# A nanobody against a TRASH domain-containing protein

The starting design is a 125-residue nanobody that rests on the C-terminal region of a TRASH domain-containing protein from the Parcubacteria group, with its long CDR3 reaching across to the N-terminal region. All structures and binding effects here are computed from models, not measured.

Target: MNYSIKKQVNYSFTGAVSKTKAVLAEEGFGILTEIDVKATLKNKLDVEWDNYVILGVCNPSLAYQALQEEKEIGLFLPCNVIVYEDKGKVFVSAIIPTVAMKMIENKSLNKVASQAEEKLKKVMDKISSKNQDEKTRKVFDLVCGMELNMSDVTHAFEHEGKEYYFCSSTCKGHFVSDPDMYIGEN

Starting nanobody: QVQLVESGGGSVQAGGSLRLSCVASGDISSIFLMGWFRQAPGKEREGVAALNVIRGYTYYADSVKGRFTVSLDNAKNTVYLQMNSLKPEDTALYYCAARKRLSSDGDPGYPNFYWGQGTQVTVSA

Modelled complex:
Amino acid sequence: MNYSIKKQVNYSFTGAVSKTKAVLAEEGFGILTEIDVKATLKNKLDVEWDNYVILGVCNPSLAYQALQEEKEIGLFLPCNVIVYEDKGKVFVSAIIPTVAMKMIENKSLNKVASQAEEKLKKVMDKISSKNQDEKTRKVFDLVCGMELNMSDVTHAFEHEGKEYYFCSSTCKGHFVSDPDMYIGEN
Amino acid sequence: QVQLVESGGGSVQAGGSLRLSCVASGDISSIFLMGWFRQAPGKEREGVAALNVIRGYTYYADSVKGRFTVSLDNAKNTVYLQMNSLKPEDTALYYCAARKRLSSDGDPGYPNFYWGQGTQVTVSA
């Protein structure tokens, strides 16, 4: 039985996590939980593992509808979306709500599950990597958080071998004066 | 983990005002930027306003400069978006977002944001 929608993506692991979160938000899902499985296994078992994150995602309206029809549905909420690395490839996978809900045997959930599934399918379609022209590629100004079209960018700065882009000379100036505020490990 | 909860959305006539709120909770000590994004039907999500919570700098999209103001209440871990002189074009789902620093191996094109659920703003002509 196929219980997931799975896509291989053309992003780094951290890029895939970021893209997945952005597209989930576009489709009305909030991230309620995030589990860094690699860090958890290292911390709890001293085991080195592949990059793997579990995102618990929720559309509040659909979750409320489901809870009204089946109070114990909370055992299956939030819906999980995972991002993981396997043999150098990066994958994003989402649970299929209509398959998961079959365990509950409550037909009143069929509509809500189908609606959640439709939205998750849209998320998975949007996450798929595209080979885009450089001029249509989008980047973020790390200072203000705003998205930029590469065709419109007039402010750039190279720092430690990476190129950074800005919406204005003000944002560039803030970055140049203290790059570590915006990048680096926490 | 960071949780963001938006409120204050609603319907208003053109020229009216609304104030959005976003309460941050959880592991927020390393958040340096909080702000607002919006997504209109059939359009891509766009940044609206942002505030550097450490330095106090504010940033605005050109389309909202002079009409919208972002502010912070540190005591309540709450970021506000005051929206004045609203236009039908401002109709969208508004998301609160927060970010920590980009990791050293991160993709500058897709920084790691935490997102709220969104609050609907509808502006009638």

Numbering runs sequentially along each chain, with no antibody scheme. The binder's CDR1 meets target C144 and Y182, while CDR2 covers the helical residues C171, H174 and M181. CDR3 follows two target loops, around L142 and from I183 onward. Each mutant is built on, and compared with, the working design, meaning the best so far.

## CDR2 and the far end of CDR3

What happens when two binder tyrosines change, through Y59F and Y110T? Y59 lies against target V143, C144, C171 and H174, hydrogen-bonding to the histidine. Y110 touches target Y11 and hydrogen-bonds to S18 and K19. Predicted affinity is much lower, and the mutant cannot be placed reliably. Phenylalanine lacks the hydroxyl and threonine lacks the ring, so either loss could be responsible.

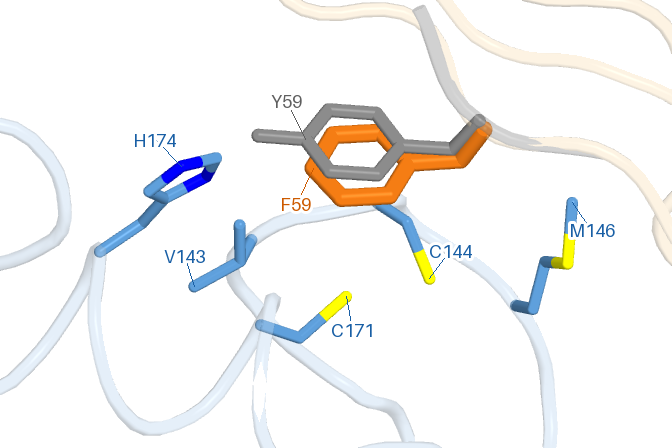
Y59F overlaid on the earlier pose near target V143, C144, C171 and H174, with the old side chain gray, the new one orange and target residues blue. The close-ups each come from a single predicted structure, whose polar contacts are dashed; some don't hold up in repeat predictions, and the text doesn't count them.

How do R55Y, Y59V and R101K fare together? Besides Y59, they replace binder R55, which forms a salt bridge with target D178, and R101, which hydrogen-bonds to the backbone of target D180 and E185. Predicted affinity is lower, with no dependable pose. Losing a charge pair and a broad ring may hurt, but the three effects cannot be separated.

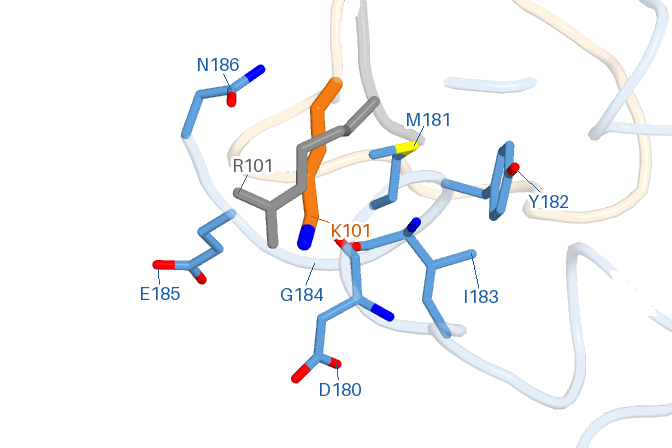
R101K overlaid on the earlier pose beside target D180 through N186.

What about N52I alone, at a CDR2 residue that only grazes target M181 and Y182? This mutant has lower predicted affinity and an uncertain placement. The sparse contacts do not explain it, though asparagine may help shape the loop in a way that branched, nonpolar isoleucine cannot.

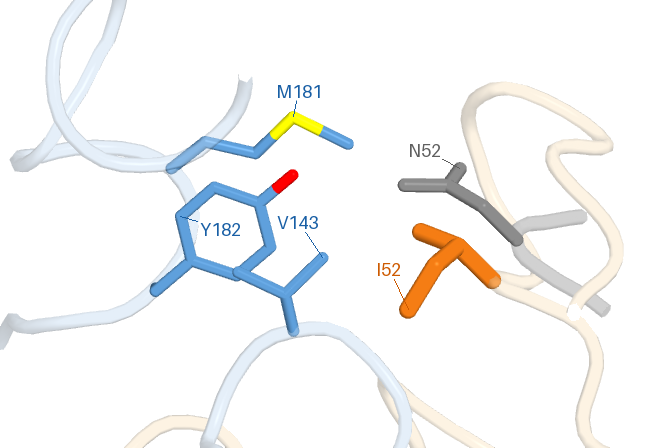
N52I near target V143, M181 and Y182.

## CDR1 and its partners in CDR3

What follows from L33T, L102G and Y110E? Binder L33 rests on target C144. L102 nestles against target L142 and I183 and pairs its backbone with Y182 and G184, while Y110 reaches the N-terminal region. Predicted affinity falls a long way, and no trustworthy pose emerges. All three mutations remove hydrophobic surface, and glycine may also loosen the backbone pairing.

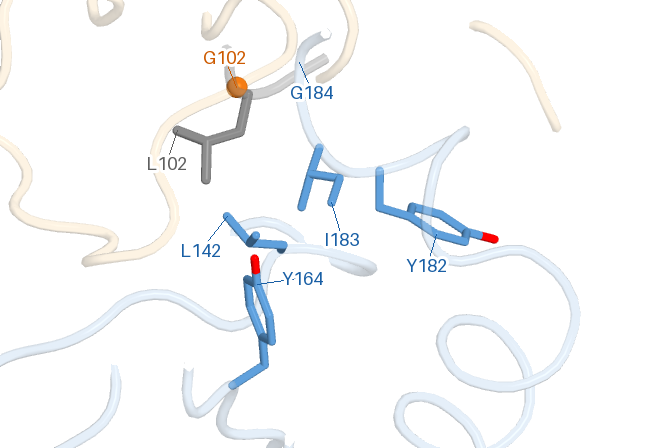
L102G among target L142, Y164, Y182, I183 and G184.

Suppose the leucine against target C144 changes by itself, as L33Q? Predicted affinity is higher, and this becomes the working design. Q33 hydrogen-bonds to the backbone of target V143, the pose shifts, and binder F113 loses its packing with target F140. The likely gain comes from an amide long enough to reach a backbone group that leucine's side chain cannot satisfy.

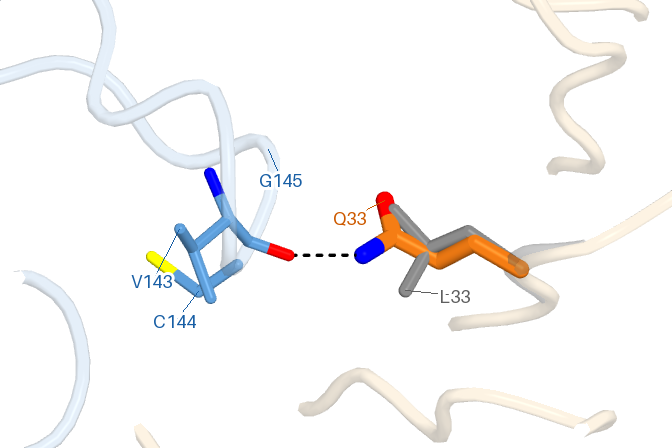
L33Q beside target V143, C144 and G145, with the old binder overlaid on the new pose.

Can the interface take F32R with D107F? Binder F32 leans on target M181 and Y182, and D107 touches target G15 and forms a salt bridge with K162. The prediction is for much lower affinity, without a reliable pose. One mutation puts charge on a hydrophobic patch and the other removes a charge pair, so both are plausible causes.

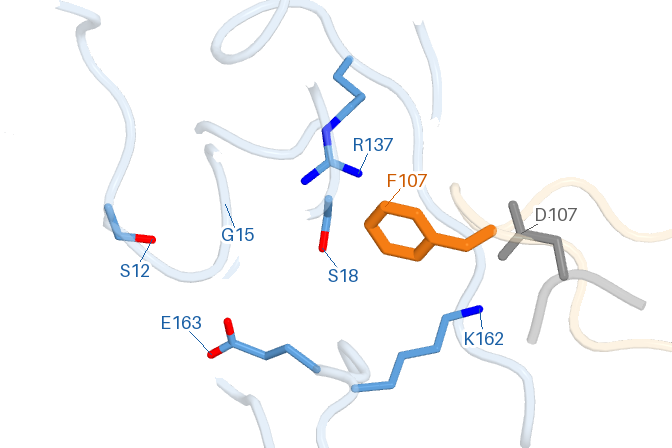
D107F near target G15, S18, R137 and K162.

## Along CDR3

What if a leucine and a phenylalanine trade identities, in L102F and F113L? In the working design, L102 only brushes target Y182, I183 and G184, and F113 sits against target G145. Predicted affinity drops. F102 makes a backbone hydrogen bond with target N186, while L113 hardly reaches F140. The new bond apparently fails to offset either an awkward ring at 102 or a missing one at 113.

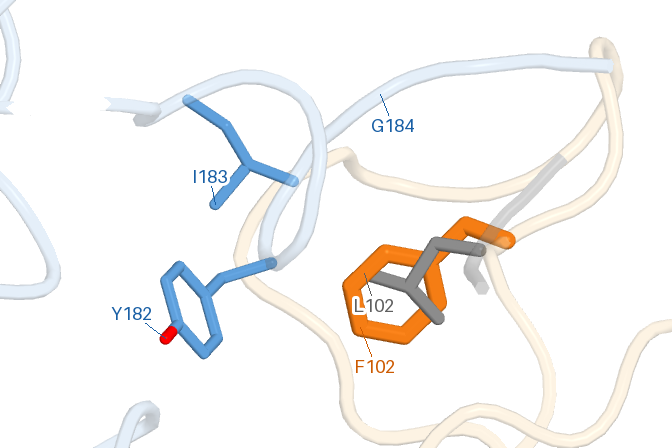
L102F beside target Y182, I183 and G184.

Is there room for G106L, where the binder's glycine has just a glancing contact with target T14? Predicted affinity is far lower, and the binder's position becomes uncertain. Contacts offer little explanation. Glycine adopts backbone angles that leucine disfavors, so the turn of CDR3 may depend on it.

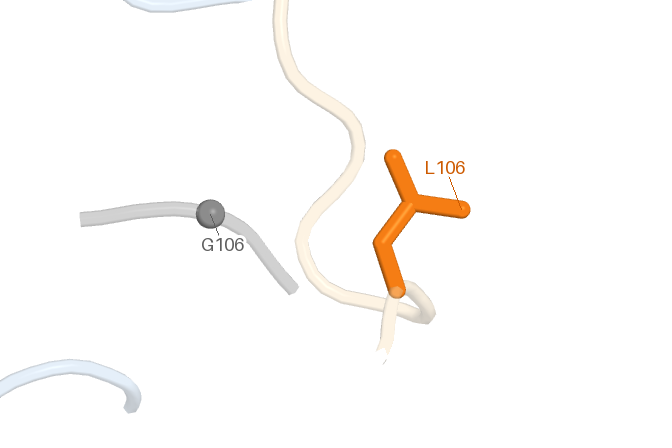
G106L overlaid on the earlier pose, with no target residue close enough to draw.

What does R101F do, given that this arginine now lies against target M181? The result is much lower predicted affinity and no settled pose. A ring might seem suited to methionine, but the surroundings also offer backbone carbonyls and the acidic target residues D180 and E185. A flexible, positive hydrogen-bond donor probably fits them better.

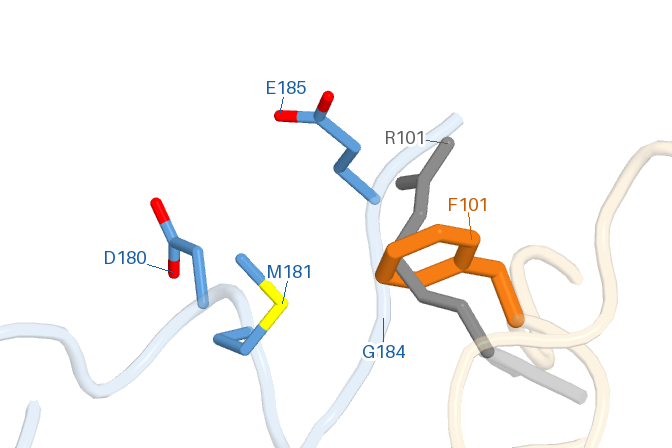
R101F near target D180, M181, G184 and E185.

How does CDR3 respond to R99L, L102I and G109N? Binder R99 touches target L142 and hydrogen-bonds to its backbone. L102 remains loosely engaged, and G109 skims target F140, L142 and K162. Predicted affinity rises, and all three mutations enter the working design.

In a shifted pose, I102 fits against target L142 and I183 and restores the backbone pairing with Y182 and G184. N109 meets target V139, and binder S30 and K100 reach target N186. L99 makes only faint contact, and binder Y110 leaves target F140. Isoleucine favors an extended backbone, which may help the pairing, although no single mutation can be credited.

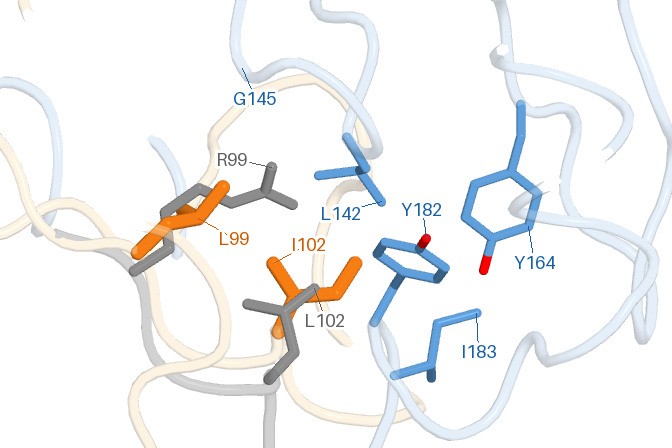
L102I and R99L near target L142, G145, Y164, Y182 and I183, with the old binder overlaid on the new pose.

What comes of reversing one of those changes with L99R and adding R101K? L99 scarcely touches target L142 and G145. R101 runs along target M181 through G184 and hydrogen-bonds with E185 and N186. Predicted affinity is higher, so this mutant is the new working design.

R99 regains its hydrogen bond to the backbone of target L142 and lies against F140 and L142. K101 keeps the packing along the target loop and bonds to the backbone of D180 instead of E185. Binder P108 gains target L142, while D105 and Y110 lose contacts with target K162 and Y11, respectively. The restored arginine could account for the gain, so lysine's own value stays open. Still, R101K appeared earlier in a mutant that lost ground, a reminder to judge mutations with their companions in mind.

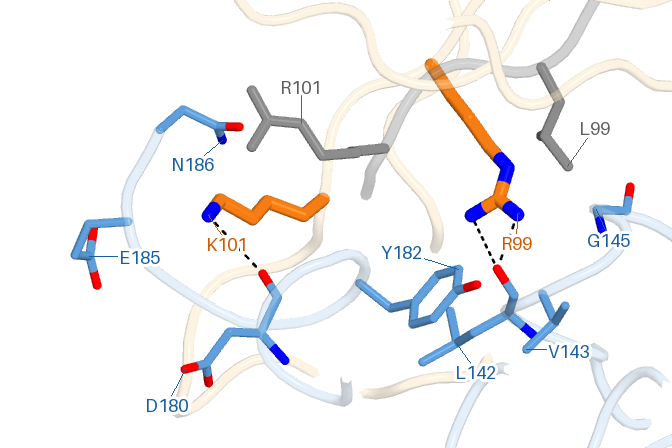
R101K and L99R near target L142, V143, D180, Y182, E185 and N186.

## Around target M181 and its neighboring loops

Where do R55F, S103N and F113S lead? Binder R55 pairs with target D178 and touches M181, S103 lightly contacts target I183 through E185, and F113 rests on target F140. They lead to much lower predicted affinity, with no credible pose. Giving up both a salt bridge and an aromatic contact is a likely cause.

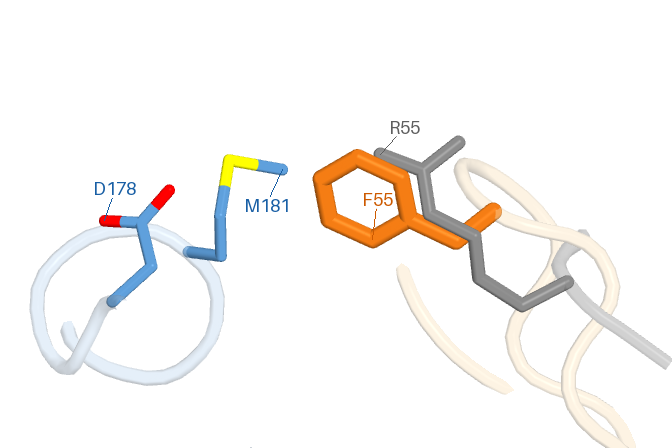
R55F beside target D178 and M181.

And what of S30L, K101N and P108A? Binder S30 is just within reach of target N186, K101 follows the target from D180 to N186, and P108 sits against target L142 and Y164. Predicted affinity falls sharply, and the complex cannot be modelled with confidence. Asparagine lacks lysine's length and charge, and alanine lacks proline's rigidity, though the leucine could also contribute.

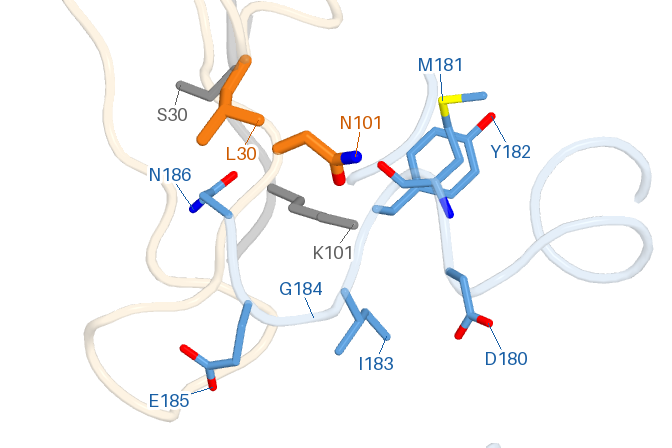
K101N and S30L overlaid on the earlier pose beside target D180 through N186.

How do the branched side chains of S30V, F32I and Y59V sit here? S30 is at the rim, F32 covers target M181 and Y182, and Y59 spans target V143, C144, C171 and H174. Predicted affinity ends up far lower. V30 reaches target N186, but I32 keeps only Y182 and V59 only C144, losing the hydrogen bond to H174. Binder Q33 and Y57 gain hydrogen bonds, which seem not to compensate for the missing rings.

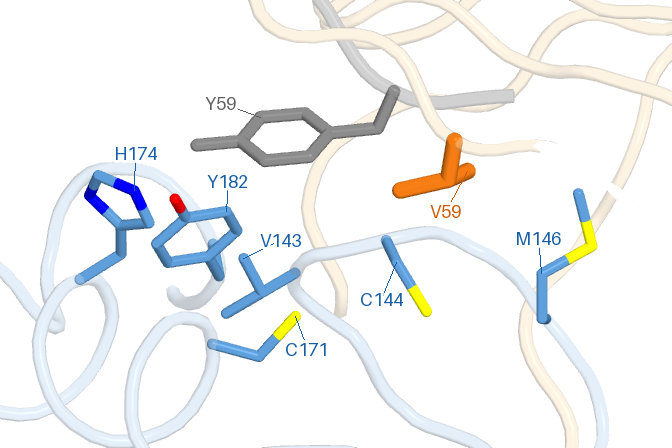
Y59V near target V143, C144, C171, H174 and Y182.

What is the effect of Q33I with R55Q? Binder Q33 bonds to the backbone of target V143, and R55 holds the salt bridge with target D178. Affinity is predicted to be lower. I33 merely grazes V143, and Q55 still touches M181 but has no charge to pair. Binder P111 gains packing with target L142 as R99 loses it. Either missing polar interaction could explain the decline.

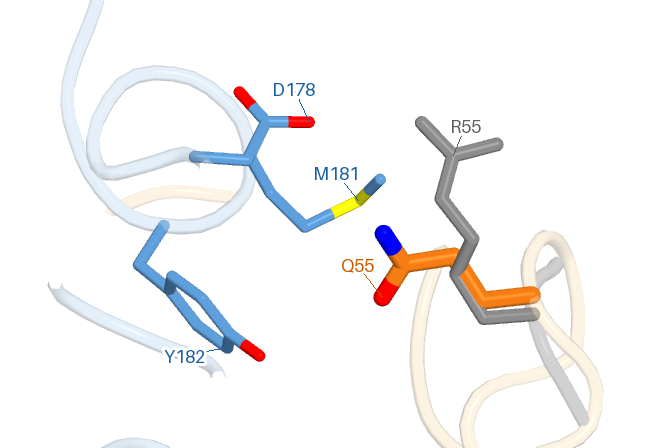
R55Q beside target D178, M181 and Y182.

## What this target wants

The best design overall comes from the L99R and R101K mutant, and differs from the start by L33Q, R101K, L102I and G109N. Its predicted affinity is much higher than the starting design's, and its modelled interface is moderately confident.

Final nanobody: QVQLVESGGGSVQAGGSLRLSCVASGDISSIFQMGWFRQAPGKEREGVAALNVIRGYTYYADSVKGRFTVSLDNAKNTVYLQMNSLKPEDTALYYCAARKKISSDGDPNYPNFYWGQGTQVTVSA

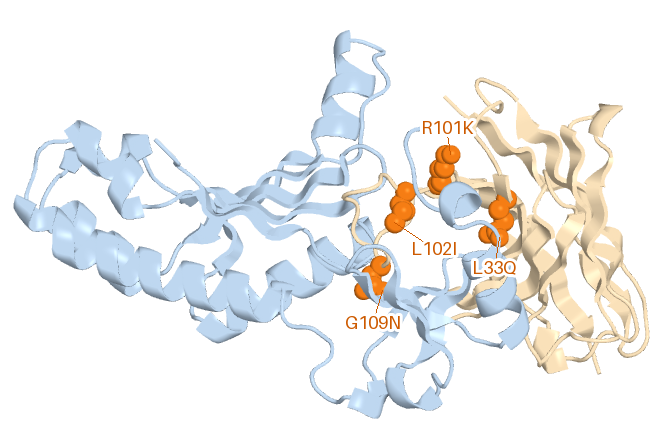
The final complex, with the target pale blue, the binder pale orange and side chains that differ from the start as orange spheres.

The predictions favor a binder that hydrogen-bonds to the backbone of the target's loops while covering the nearby hydrophobic side chains. The clearest gain is glutamine at binder position 33, reaching target V143. The best design also uses arginine at 99 for target L142, a long positive side chain at 101 for the stretch from D180 to N186, isoleucine at 102 against L142 and I183, and asparagine at 109 beside V139 and F140.

On evidence from combined mutations, the predictions also favor keeping binder Y59 against target H174, R55 opposite D178, F32 over M181 and Y182, F113 on F140, and P108 against L142 and Y164. They argue against shrinking those rings or removing the positive charge at 55. Single mutations warn most directly against phenylalanine at 101, leucine in place of G106 and isoleucine in place of N52, even though the last two positions make little contact with the target.